# Redesigning a minibinder for GTPase Obg

The target is the Obg domain of GTPase Obg from Helicobacter pylori.

Target sequence: MFVDSVEIIIASGKGGPGMVSFRREKFVIKGGPDGGDGGDGGDVYFEVDNNTDTLASFRGTKHHKAKNGAPGGTRNCAGKKGEDKIIVVPPGTQVFVDDALWLDLVEPKERVLALKGGKGGLGNAHFKSATKQQPTYAQKGLEGVEKCVRLELKLI

Starting binder: SEEEKEFEEFLEIQKENIKEWDEESLEYKREYLEDLKEKGDPEEFDEFSRKVLEYLEELLEER

All structures and outcomes here are computed predictions, with no experiment behind them.

## I13H/F48V/S49D

Q: The binder's I13, in helix 1, rests on target T136. In helix 3, F48 leans on target R24 and S49 grazes it. What does I13H/F48V/S49D do?

A: It is predicted to strengthen binding greatly and becomes the parent sequence. H13 and V48 keep the old contacts, while D49 forms salt bridges with target R24 and R75. That charge pairing plausibly helps, though no replacement is tested alone.

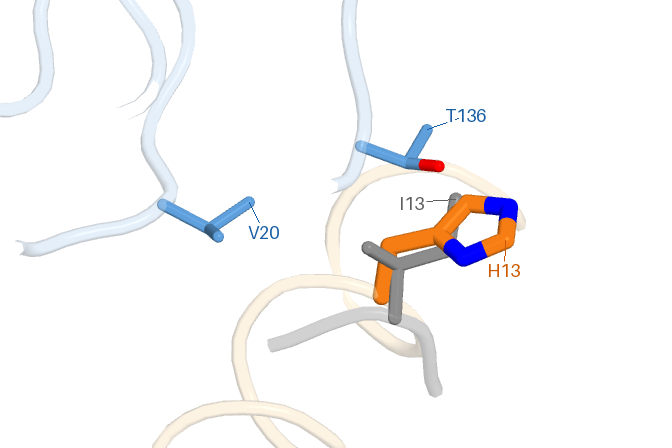
I13H near target V20 and T136, with the old side chain gray, the new one orange and target residues blue. These views use one predicted model apiece and draw its polar contacts as dashes; the text follows the consensus of the predictions, so the two can differ.

## Q14M/W21Y/E24M

Q: Binder Q14 (helix 1) touches target M19, V20 and S21; loop residue W21 meets target P17, M19 and P71; and E24 (helix 2) hydrogen-bonds to target N68. How does Q14M/W21Y/E24M fare?

A: This candidate is expected to hurt badly, so the parent sequence stays. No reliable binding arrangement emerges, leaving the cause unclear.

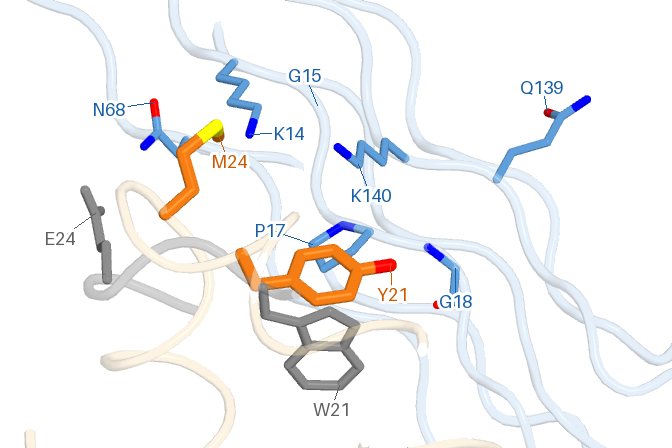
W21Y and E24M overlaid on the parent's pose, near target P17 and N68.

## Y28W

Q: In binder helix 2, Y28 lies against target A70 and P71. What happens with tryptophan?

A: Binding is predicted to weaken, and Y28W is dropped. W28 keeps both partners, but binder Q14 loses target V20 and binder D46 loses its salt bridge to target R75. The larger ring may nudge the binder out of position.

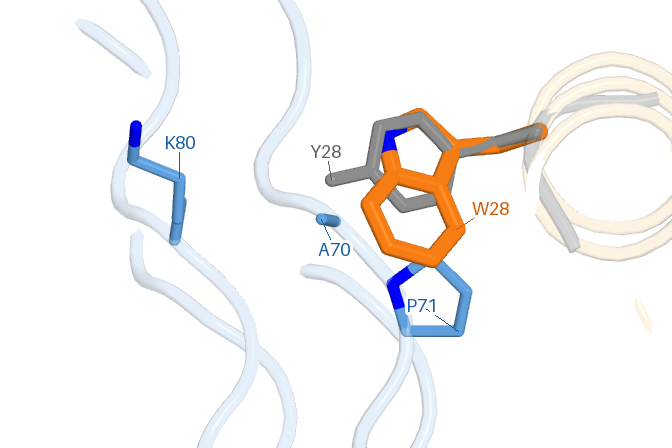
Y28W beside target A70 and P71.

## D22Y/S25Q/E44D

Q: In the binder's loops, D22 pairs with target K14 and E44 brushes target R75, while S25 (helix 2) meets target P17 and P71. What follows from D22Y/S25Q/E44D?

A: It is predicted to destabilize the complex severely and is set aside. With no dependable pose, a lost salt bridge or crowding at the prolines is only a guess.

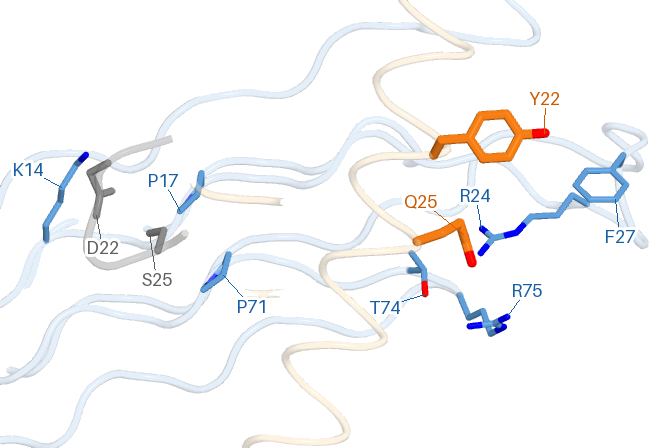
S25Q and D22Y placed on the parent's pose, near target K14, P17 and P71.

## K29H

Q: Binder K29, in helix 2, just reaches target G72 and G73. What does histidine do here?

A: K29H is expected to help and joins the parent sequence. H29 settles against target M19, and binder E43 and E44 gain backbone hydrogen bonds to target R75. A compact ring probably suits the greasy methionine better than a flexible, charged lysine does.

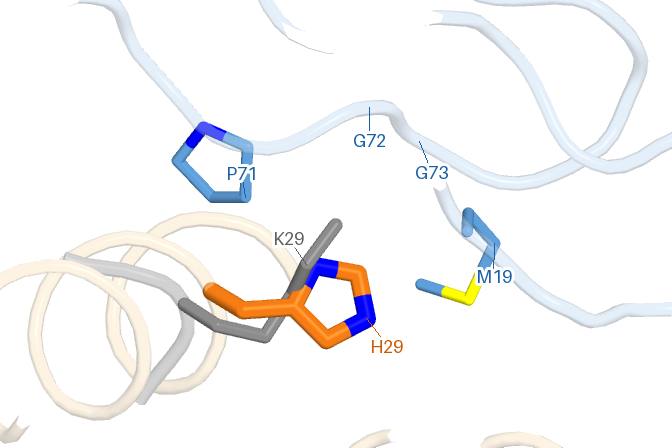
K29H with target M19, G72 and G73.

## H13W/N17T/E47Y

Q: Binder H13 and N17 (helix 1) and E47 (helix 3) contact target T136, V20 and F27, respectively. How does H13W/N17T/E47Y compare?

A: The candidate is predicted to weaken binding sharply and is discarded. None of the new side chains holds a steady contact. Binder Y32 gains target C77, but binder F7, F10 and Q14 each lose a partner, suggesting that helix 1 sits less snugly.

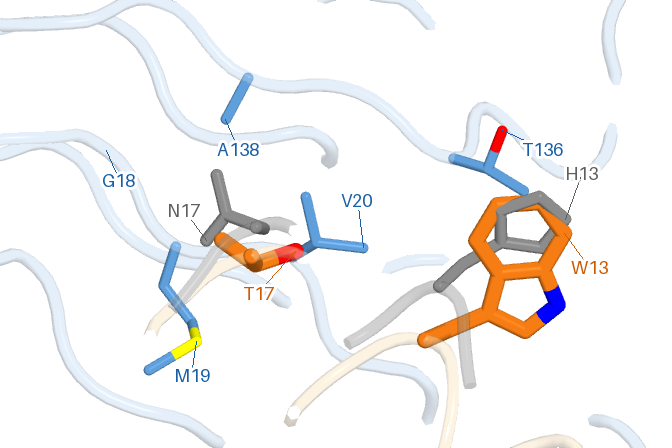
N17T and H13W near target V20 and T136.

## E24L/E44L/D49P

Q: Binder E24 hydrogen-bonds to target N68, E44 has a backbone hydrogen bond to target R75, and D49 bridges target R24 and R75. What about E24L/E44L/D49P?

A: It is expected to hurt greatly, leaving the parent sequence in place. The binder cannot be placed with confidence. Removing three acids may cost polar contacts, and proline may distort helix 3.

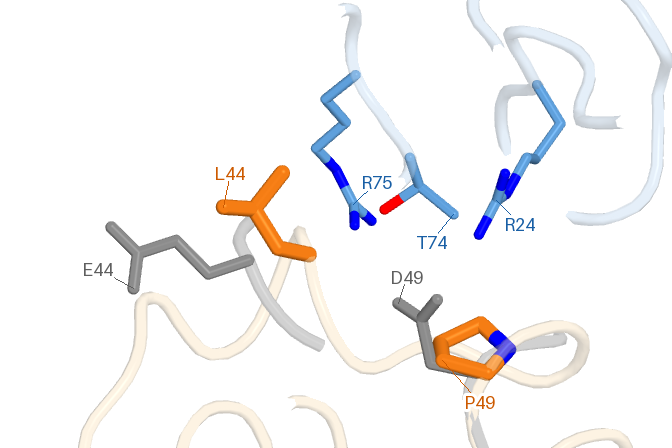
D49P and E44L superimposed on the parent's pose, beside target R24 and R75.

## F7M/W21F/Y28S

Q: Binder F7 (helix 1) touches target F27 and I29, W21 covers target P17, M19 and P71, and Y28 meets target A70 and P71. What does F7M/W21F/Y28S bring?

A: It is predicted to stabilize the complex, and all three replacements carry forward. M7 adds target R24 and V28, F21 keeps tryptophan's partners, and S28 retains target P71. Binder Q14 gains a hydrogen bond to the backbone of target F22, although binder D22 loses its salt bridge. Slimmer side chains may allow a closer fit, but their separate effects are unknown.

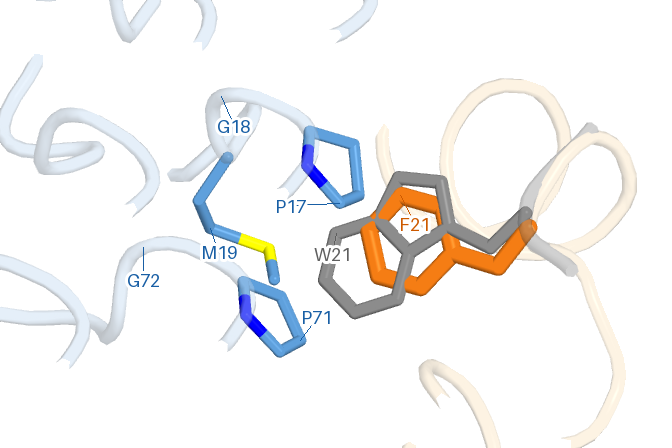
W21F against target P17, M19 and P71.

## F10K/H13S/V48D

Q: Binder F10 (helix 1) contacts target F22, I29 and Q134, H13 touches target T136, and V48 meets target R24 and F27. Where does F10K/H13S/V48D land?

A: Predicted binding is about the same, so the parent sequence stands. K10 keeps target F22 and Q134, S13 keeps target T136, and D48 forms a salt bridge with target R24. That gain may offset contacts lost by binder M7 and Q14.

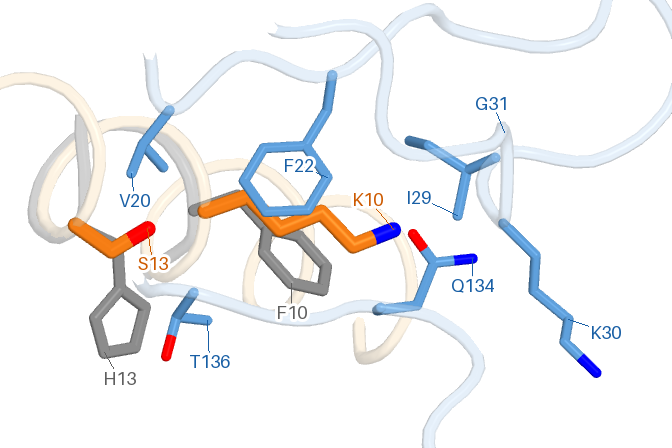
F10K and H13S near target F22, Q134 and T136.

## F10I/H13S/S25V

Q: Binder F10 and H13 have those same partners, and S25 sits against target P17 and P71. How does F10I/H13S/S25V do?

A: This combination is predicted to weaken binding substantially and is not kept. S13 and V25 preserve their contacts, but I10 trades target Q134 for R24 and K30, and binder M7 loses target R24, F27 and V28. Since H13S also appears in the previous, neutral candidate, the branched I10 and V25 are likelier culprits.

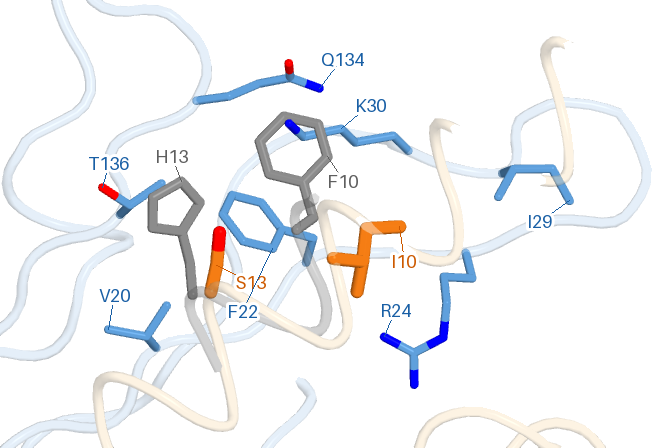
F10I and H13S with target F22, I29, K30 and T136.

## E44D/V48L/D49Q

Q: Binder E44 contacts target R75, V48 touches target R24 and F27, and D49 pairs with both arginines. What is the effect of E44D/V48L/D49Q?

A: The complex is predicted to be strongly destabilized, so the parent sequence remains. There is no trustworthy pose, though losing D49's charge is a plausible cause.

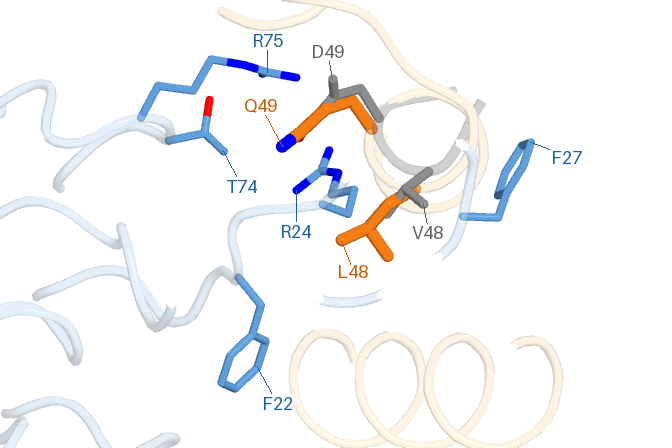
D49Q and V48L mapped onto the parent's pose, near target R24, F27 and R75.

## Y32V

Q: Binder Y32, in helix 2, rests on target G73 and C77 and hydrogen-bonds to target T74, including its backbone. What happens with valine?

A: Y32V is expected to hurt severely and is dropped. No convincing pose remains. Valine lacks tyrosine's reach and hydroxyl, so it probably cannot reproduce those contacts.

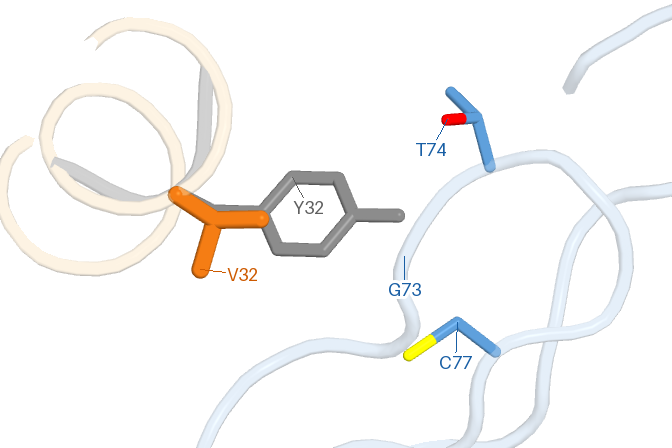
Y32V overlaid on the parent's pose, by target G73, T74 and C77.

## E6W/Y32I/D49Q

Q: Binder E6 (helix 1) skims target I29, Y32 engages target G73, T74 and C77, and D49 bridges target R24 and R75. How does E6W/Y32I/D49Q fare?

A: Binding is predicted to weaken greatly, and the candidate is discarded. Its placement is uncertain. The result echoes Y32V, although the other replacements could contribute.

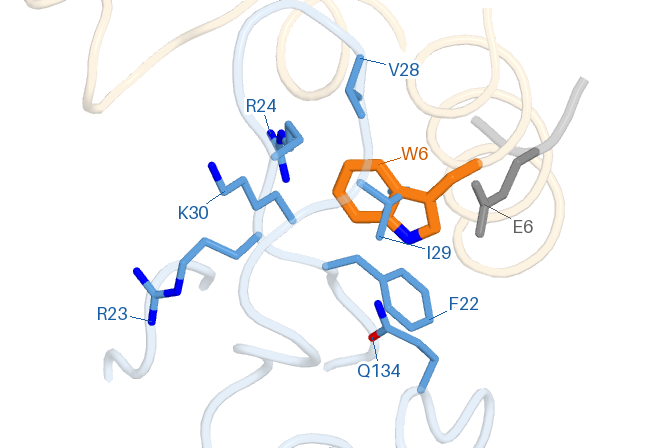
E6W placed on the parent's pose, near target I29 and K30.

## E6V

Q: Binder E6 has only that glancing contact with target I29. What does E6V do?

A: It leaves predicted binding essentially unchanged and is not adopted. V6 nestles against target I29 and K30, but binder M7 loses target F27, V28 and I29. The neighbours seem to trade contacts without a net gain.

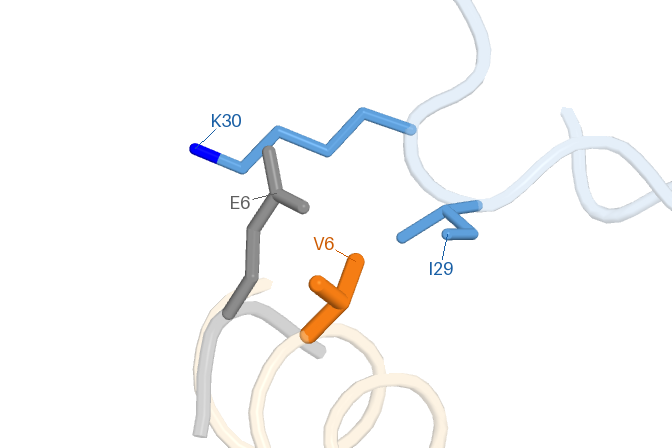
E6V beside target I29 and K30.

## F21Y

Q: The binder's loop residue F21 covers target P17, M19 and P71. What does adding a hydroxyl do?

A: F21Y is predicted to destabilize the complex, so phenylalanine stays. Y21 keeps those contacts and hydrogen-bonds to the backbone of target G18, but binder Q14 and N17 lose their bonds to the backbone of target F22 and V20. Accommodating the hydroxyl may pull helix 1 out of line.

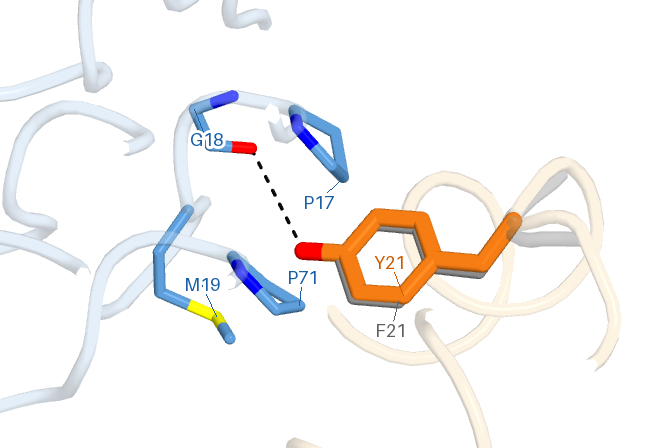
F21Y with target P17, G18, M19 and P71.

## F10G/F21L/E24R

Q: Binder F10 touches target F22, I29 and Q134, F21 meets target P17, M19 and P71, and E24 hydrogen-bonds to target N68. What comes of F10G/F21L/E24R?

A: It is expected to hurt considerably and is set aside. No reliable pose explains why, but losing both rings may reduce packing, and glycine tends to loosen helices.

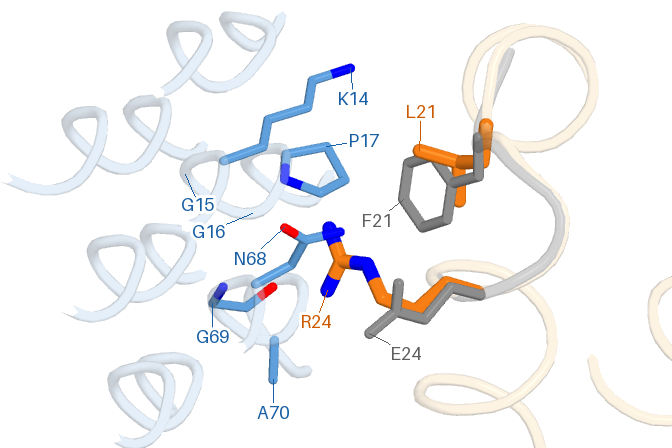
F21L and E24R superimposed on the parent's pose, near target P17 and N68.

## What this target wants

The best design carries F7M/I13H/W21F/Y28S/K29H/F48V/S49D, which together are predicted to strengthen binding greatly over the start.

Final binder: SEEEKEMEEFLEHQKENIKEFDEESLESHREYLEDLKEKGDPEEFDEVDRKVLEYLEELLEER

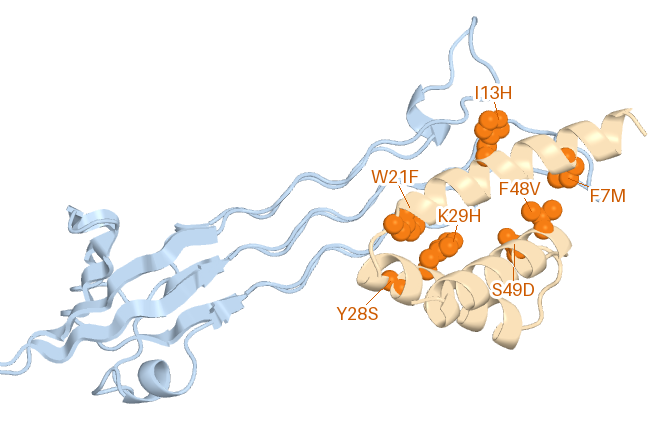
The final complex, with the target pale blue, the binder pale orange and changed side chains as orange spheres.

The predictions favor a binder that fits rings against the target's loops. Single replacements give the clearest evidence: tyrosine at binder position 32 to hydrogen-bond with target T74, histidine at 29 against target M19, and phenylalanine over tyrosine at 21, by target P17 and P71.

With support only from combined replacements and contacts, they also favor acids at binder positions 46 and 49, facing target R24 and R75, and methionine at 7, along target F27, V28 and I29. Binder Q14 and N17 supply amides for bonding to the target's backbone, E24 reaches target N68, and small serines at 25 and 28 fit beside target P71.

The predictions argue against tryptophan at binder position 28, a branched aliphatic residue at 32, and combinations that remove the acid at 49. New contacts are not expected to help automatically, since they can come at the cost of existing ones.